# Side-chain replacements in a nanobody against a Synechocystis DUF4351 protein

The target is a DUF4351 domain-containing protein from an unclassified Synechocystis.

Target sequence: MLQGIERGQKSLLLKQIRHRFGELNAVNLSRIDILTVPQLEQLGEVLLDCSDFAELEQWLAAQSETPERKI

Starting nanobody, numbered sequentially along the chain: QVQLQESGGGLVQPGGSLRLSCAASGTDFDLDLVGWYRQAPGKERELVASIEDYSSISYAESVEGRFTISRDNVKNTLYLQMNSLKPEDTAMYYCRDFLSGSWGQGTQVTVSS

This is the structural model for those sequences.
Amino acid sequence: MLQGIERGQKSLLLKQIRHRFGELNAVNLSRIDILTVPQLEQLGEVLLDCSDFAELEQWLAAQSETPERKI
Amino acid sequence: QVQLQESGGGLVQPGGSLRLSCAASGTDFDLDLVGWYRQAPGKERELVASIEDYSSISYAESVEGRFTISRDNVKNTLYLQMNSLKPEDTAMYYCRDFLSGSWGQGTQVTVSS
């Protein structure tokens, strides 16, 4: 069940990103591939709010460098 | 559940070629977005090539022009043609189904100096 939900979220988000911003390079695609379910949910919100691809790319880079929140 | 099996790795001289295969099987099989990752000793896995919907192809800059990803929908098989191989291409190569999150066991490519 959770695996199916994650599959649907990732597929939809990738299609939306490509529709708005075009093709992703390998680096950004791999960053999305490894996102957790909570991060995919955040990506959905970021995608609604971001004005350009540079904002989206900065958010993706930050997720790769920032481990889970503590305390 | 999707199962992935890589093959075609081996030892090759610099400048040589290899063709990797990834056979997919199982239930709920969906090849909409698939690709190849590699992991060299002491490094993180990196995406090497991906293909979506037969025509949306992406390559890492380090392999562009030398590697070609393709798929055979009849055989449910993903391929990676690797030409002009360099020692820095030495790595374990993994097939990845992005949407199911499945990994293969990997196939070793060694380019001897």
């Amino acid at each position: 069940m959770l695996q199916g939900i994650e599959r649907g979220q990732k597929s939809l988000l990738l299609k939306q990103i490509r529709h708005r911003f075009g093709e992703l390079n390998a680096v950004n695609l791999s960053r999305i591939d490894i996102l957790t379910v909570p991060q995919l949910e955040q990506l959905g919100e970021v995608l609604l709010d971001c004005s350009d691809f540079a904002e989206l790319e900065q958010w993706l880079a930050a997720q790769s460098e920032t481990p889970e929140r503590k305390i | 559940q999707v199962q992935l099996q890589e093959s075609g790795g081996g030892l090759v001289q610099p400048g040589g070629s290899l063709r990797l295969s990834c056979a997919a099987s199982g239930t709920d099989f969906d090849l909409d977005l698939v690709g190849w990752y590699r992991q060299a000793p002491g490094k993180e896995r990196e995406l090497v090539a991906s293909i979506e919907d037969y025509s949306s192809i992406s390559y890492a800059e380090s392999v562009e022009g030398r590697f070609t990803i393709s798929r055979d929908n009849v055989k449910n098989t993903l391929y990676l043609q690797m030409n002009s191989l360099k020692p820095e291409d030495t790595a374990m190569y993994y097939c990845r189904d992005f949407l199911s999150g499945s990994w293969g066991q990997g196939t070793q490519v060694t380019v001897s100096s």

All structures and binding effects described here are predicted by computation, and none is measured experimentally.

1. The L33->H/S58->F variant is predicted to reduce affinity sharply. In the starting binder, L33 in CDR1 grazes target L14 and L29, and S58 in CDR2 hydrogen-bonds to the backbone of target A26. The variant cannot be placed reliably on the target, so its contacts cannot show which replacement is responsible. The starting design remains the running best.

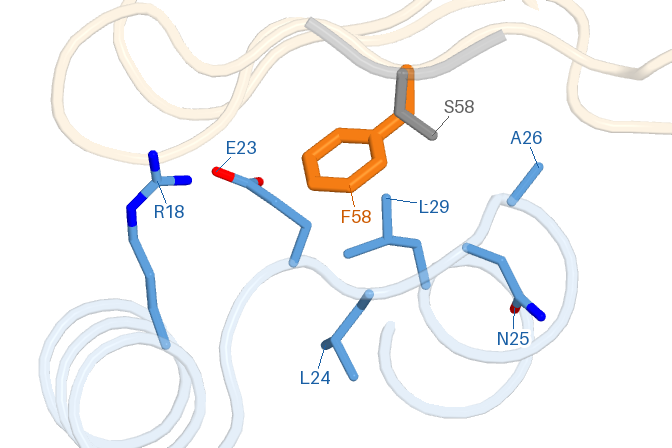
S58->F is shown near target E23, N25, A26 and L29, with the old side chain gray, the new one orange and target residues blue. Here and below, any dashes link polar atoms that lie close in one sampled model; the discussion ignores those that don't recur across predictions.

2. As a result of S100->D, predicted affinity is neither gained nor lost. Both residues at this CDR3 position hydrogen-bond to target Q3 through the backbone, an interaction that needs no particular side chain, which may explain the tolerance. The replacement is not kept.

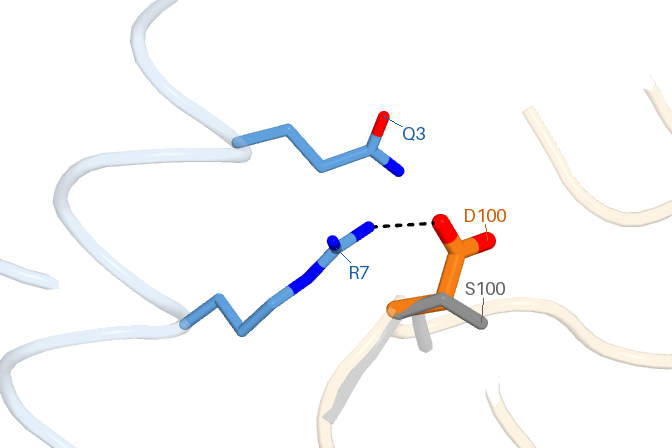
S100->D is shown with target Q3 and R7.

3. For S58->N/F98->Y, the prediction is much weaker binding than the running best. Binder F98 in CDR3 makes a backbone hydrogen bond to target K10 and rests against target L29 and D33, while S58 bonds to target A26. The variant has no dependable pose and is discarded. Tyrosine's added hydroxyl may fit poorly here, but its effect cannot be separated from that of the asparagine.

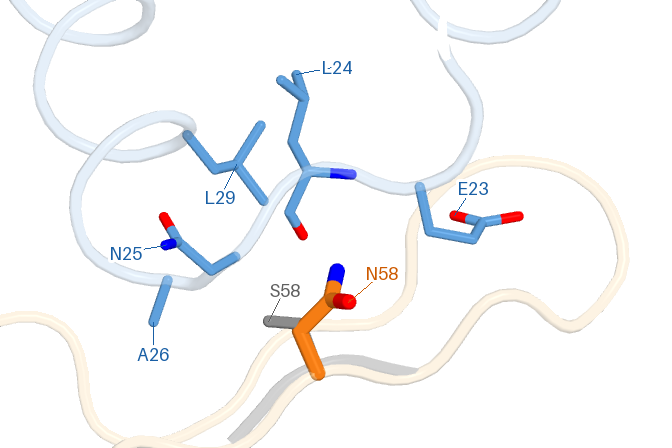
S58->N, overlaid on the earlier design's pose, is shown with target E23, N25, A26 and L29.

4. The R96->H/F98->Q variant is computed to reduce affinity. Binder R96 in CDR3 forms a salt bridge with target D33, although it also lies near the positive target K10. Histidine is shorter and mostly neutral, and glutamine makes the nonpolar position 98 polar. Either could be costly, but the new pose is too uncertain to tell, and neither is kept.

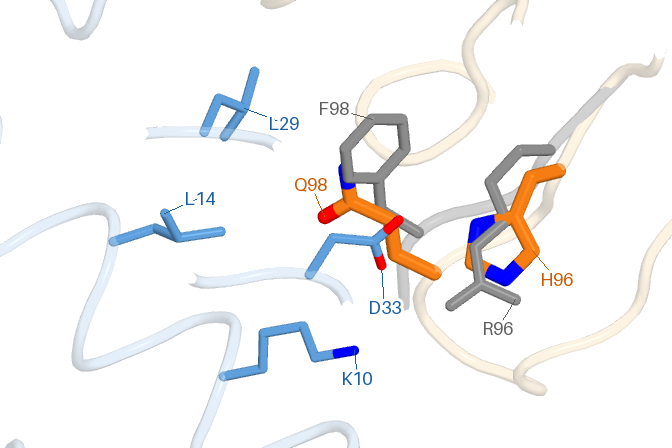
R96->H/F98->Q, overlaid on the earlier design's pose, is shown with target K10, L14, L29 and D33.

5. As a result of S58->I, predicted affinity is gained. The serine's hydrogen bond to the backbone of target A26 gives way to isoleucine packing against target E23, N25 and A26, where a loop meets a helix. Binder R96 also gains a hydrogen bond to the backbone of target D33. Covering this patch with a branched nonpolar side chain appears to be worth more than the single polar bond. This design becomes the running best.

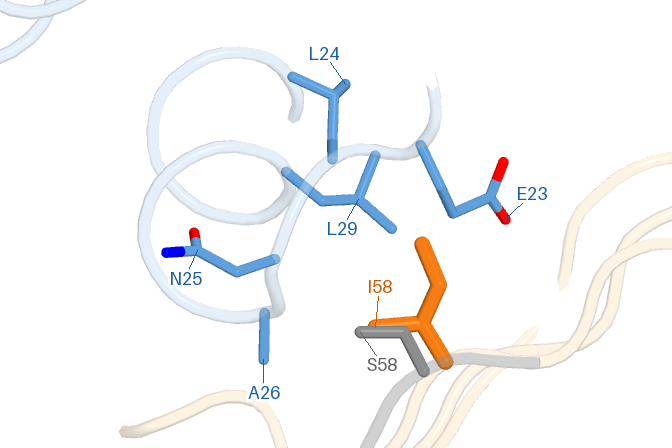
S58->I is shown with target E23, L24, N25, A26 and L29.

6. For D28->N, modelled binding is essentially unchanged. Binder D28 in CDR1 has a salt bridge and a backbone hydrogen bond with target R7, whereas asparagine only brushes that residue. The pairing therefore seems to contribute little, as is common when water competes for charged groups. D28 stays.

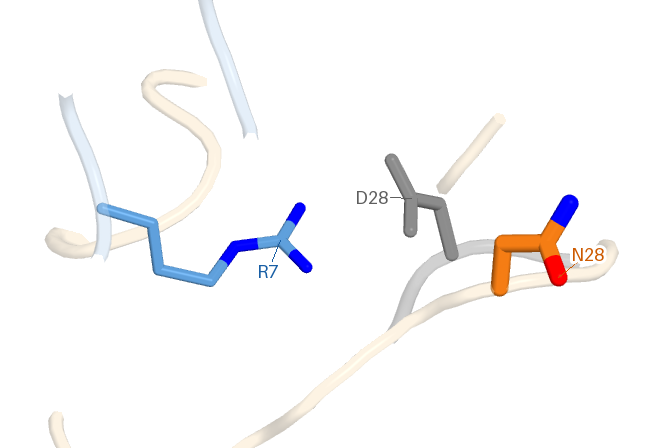
D28->N is shown with target R7.

7. The S50->F/L99->Q variant is predicted to be affinity-neutral. In CDR2, phenylalanine packs against target L29, which serine hardly reaches. In CDR3, L99 lies along target R7, K10 and S11, and glutamine retains only R7. Elsewhere, gains include a salt bridge from binder D53 to target R18, while losses include the packing of binder F98 against target L29. These effects may cancel, and neither replacement is carried forward.

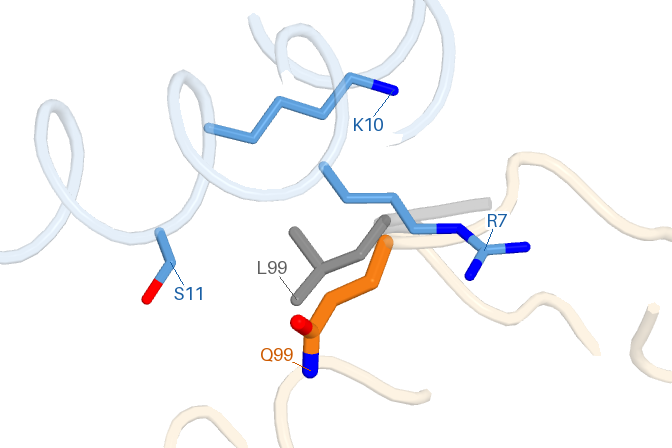
L99->Q is shown with target R7, K10 and S11.

8. As a result of I58->Y/Y59->L, much predicted affinity is lost. Binder I58 covers target E23, N25 and A26, while its neighbor Y59 only skims A26. No reliable pose emerges, and the running best stands. Both designs with an aromatic residue at 58 fare badly, suggesting that a ring is too bulky there, but each carries a second replacement.

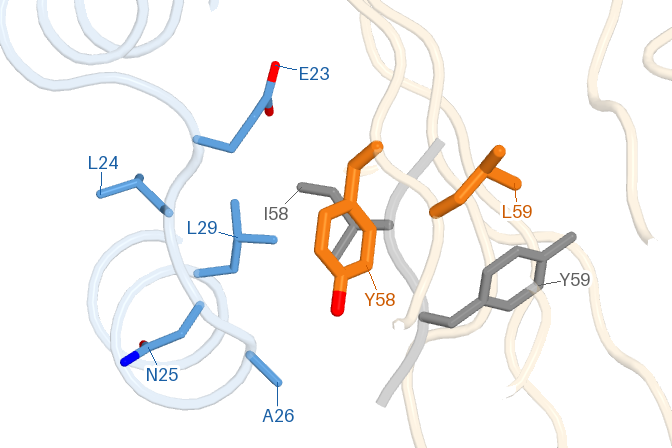
I58->Y/Y59->L is shown with target E23, N25, A26 and L29.

9. For L33->Y/E52->L, computed binding improves on the running best. Binder Y33 packs against target L14, which the smaller leucine scarcely meets. In CDR2, E52 gives up a salt bridge with target R18, and leucine instead lies against target R18 and L29. This surface appears to reward nonpolar contact, which even arginine offers along its stem, although the share of each replacement is unknown. Both join I58 in the running best.

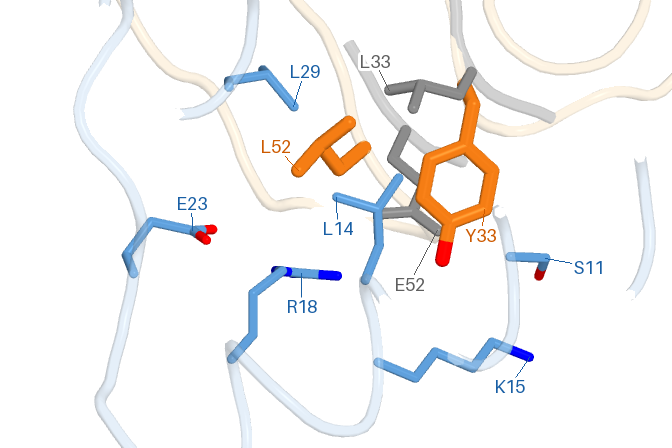
L33->Y/E52->L is shown with target L14, K15, R18 and L29.

10. The S100->K variant is expected to reduce affinity. In the running best, binder S100 makes only marginal contact with target R7, and lysine puts a positive charge beside that arginine. Repulsion is the likely cause, consistent with the earlier tolerance of aspartate here. The replacement is dropped, despite new packing between binder Y33 and target S11.

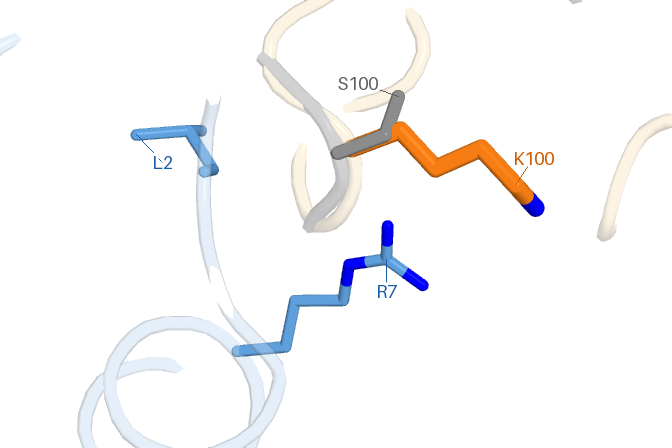
S100->K is shown with target L2 and R7.

11. As a result of Y54->G/F98->I, modelled affinity is gained. Position 54 in CDR2 has no persistent target contact with either residue. Binder I98 keeps the backbone hydrogen bond to target K10 and the packing against target D33, but loses that against L29. Binder D53 gains a salt bridge with target K15, while binder L47 and I58 lose packing against target S30 and E23, respectively. These mixed changes do not clearly explain the gain. Both replacements enter the running best.

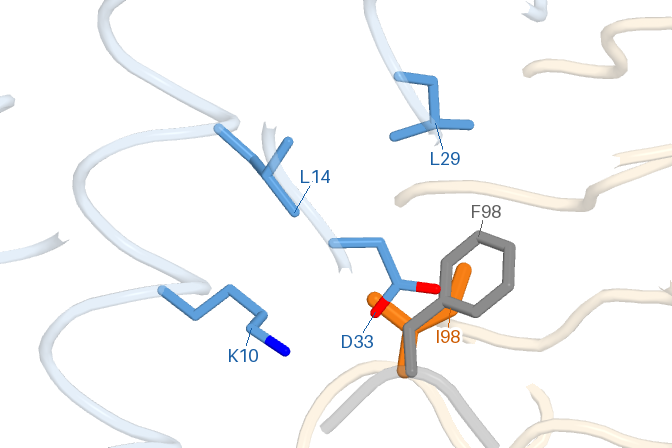
F98->I is shown with target K10, L14, L29 and D33.

12. For D28->G/S56->N, predicted binding stays about level with the running best. Binder position 28 now only grazes target R7, with or without a side chain. In CDR2, S56 hydrogen-bonds to target R18, whereas asparagine rests against R18 and bonds to target E23. This looks like an even exchange of polar partners, and neither replacement is kept.

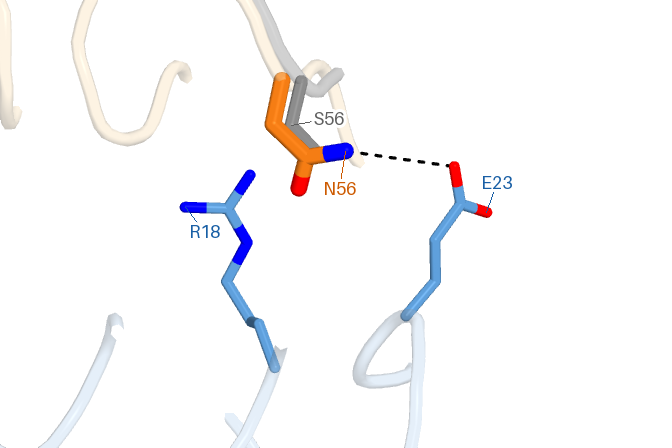
S56->N is shown with target R18 and E23.

13. The L52->Y/L99->Y variant is predicted to reduce affinity greatly. Binder Y52 still meets target L29 but trades packing against target R18 for hydrogen bonds to E23 and the L24 backbone. Binder Y99 retains target R7 and S11 but loses K10. The larger rings may fit less well than leucine despite the added bonds, though neither is tested alone. Both leucines stay.

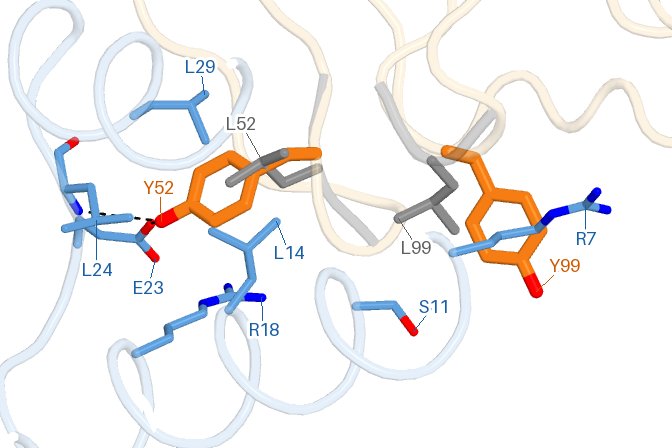
L52->Y/L99->Y is shown with target R7, S11, R18, E23, L24 and L29.

14. As a result of S56->V/L99->S, computed affinity is lost. Binder V56 touches target R18 but has no hydroxyl to bond with it. Binder S99 barely reaches target R7, giving up leucine's packing across R7, K10 and S11. Either loss could account for the decline, and the design is set aside.

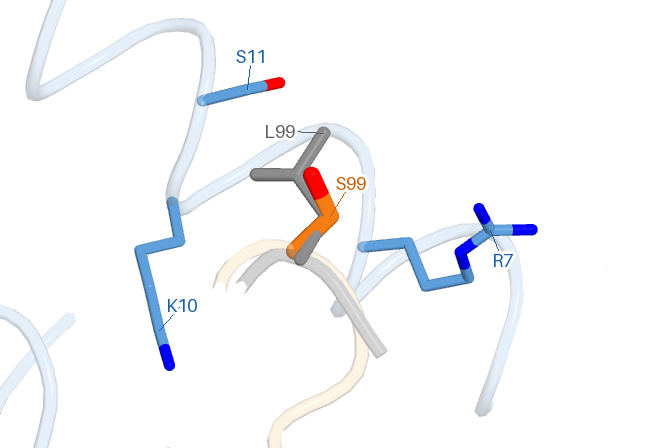
L99->S is shown with target R7, K10 and S11.

15. For S55->G/S56->T, expected binding is about the same as for the running best. Binder position 55 has no stable target contact before or after. Binder T56 preserves the hydrogen bond to target R18 and adds a bond and packing with target E23. Binder Y33 and D53 also gain hydrogen bonds to R18, while binder L99 loses its packing against target R7. The extra polar contacts bring no evident net benefit, and the replacements are not adopted.

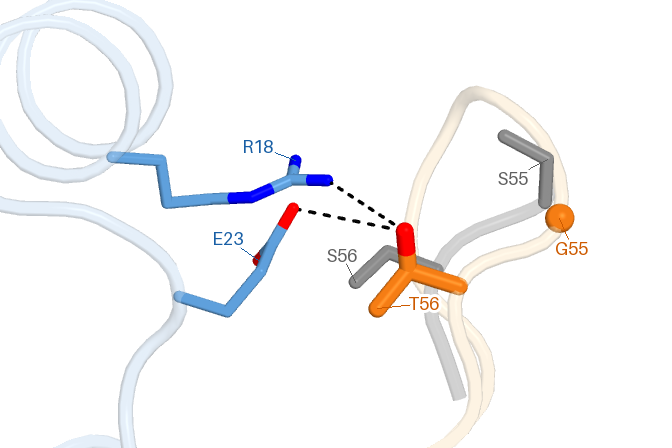
S55->G/S56->T is shown with target R18 and E23.

16. The R96->G variant is predicted to reduce affinity severely. Binder R96 engages target D33 through a salt bridge, packing and a hydrogen bond to its backbone. Glycine removes the side chain, and the binder no longer has a well-defined pose. This single replacement suggests that the grip on D33 outweighs any repulsion from target K10, although added backbone flexibility may also matter. R96 is retained.

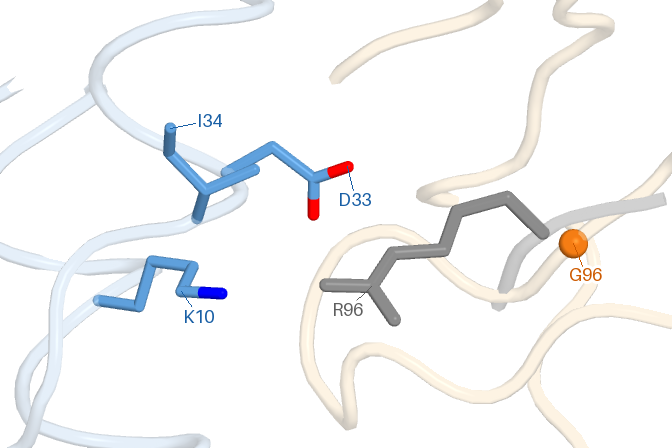
R96->G is shown with target K10, D33 and I34.

The best design overall is design 11, which carries L33->Y/E52->L/Y54->G/S58->I/F98->I. It is predicted to bind far better than the starting design, and its interface is modelled with confidence.

Final sequence: QVQLQESGGGLVQPGGSLRLSCAASGTDFDLDYVGWYRQAPGKERELVASILDGSSIIYAESVEGRFTISRDNVKNTLYLQMNSLKPEDTAMYYCRDILSGSWGQGTQVTVSS

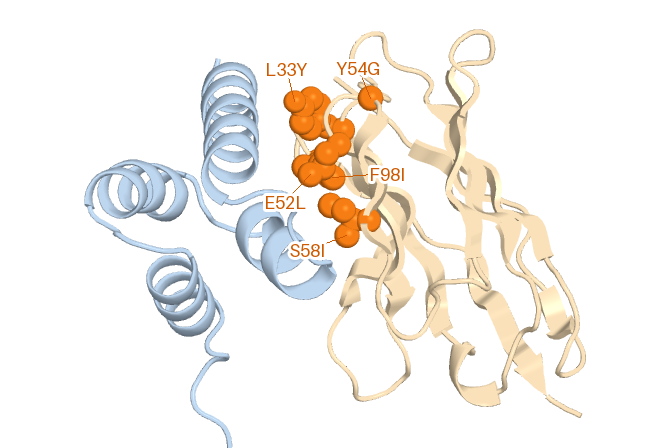
The final complex is shown with the target pale blue, the binder pale orange and the side chains that differ from the start as orange spheres.

The predictions favor a binder that combines a charged anchor with well-fitted nonpolar packing. The anchor is arginine at 96, paired with target D33. Isoleucine at 58, the only replacement shown to help on its own, covers target L24 to A26 in the final model. Tyrosine at 33 against target L14 and leucine at 52 against target R18 and L29 are favored as a pair, as is isoleucine at 98 with glycine at 54. Leucine at 99 spans target R7, K10 and S11.

Around this core, a small hydrogen-bonding residue suits binder position 56, near target R18 and E23. Binder D53 pairs with target K15 and R18, framework Y37 meets target S30 and D33, and framework L47 meets target A26 and L29, but these three positions are never varied.

The predictions disfavor removing the arginine at 96 or placing a positive charge at 100, beside target R7. With less certainty, because the evidence comes from paired replacements, they also disfavor aromatic residues at 58, tyrosines at 52 and 99 together, and a very small side chain at 99. Additional hydrogen bonds alone do not reliably improve predicted binding to this target.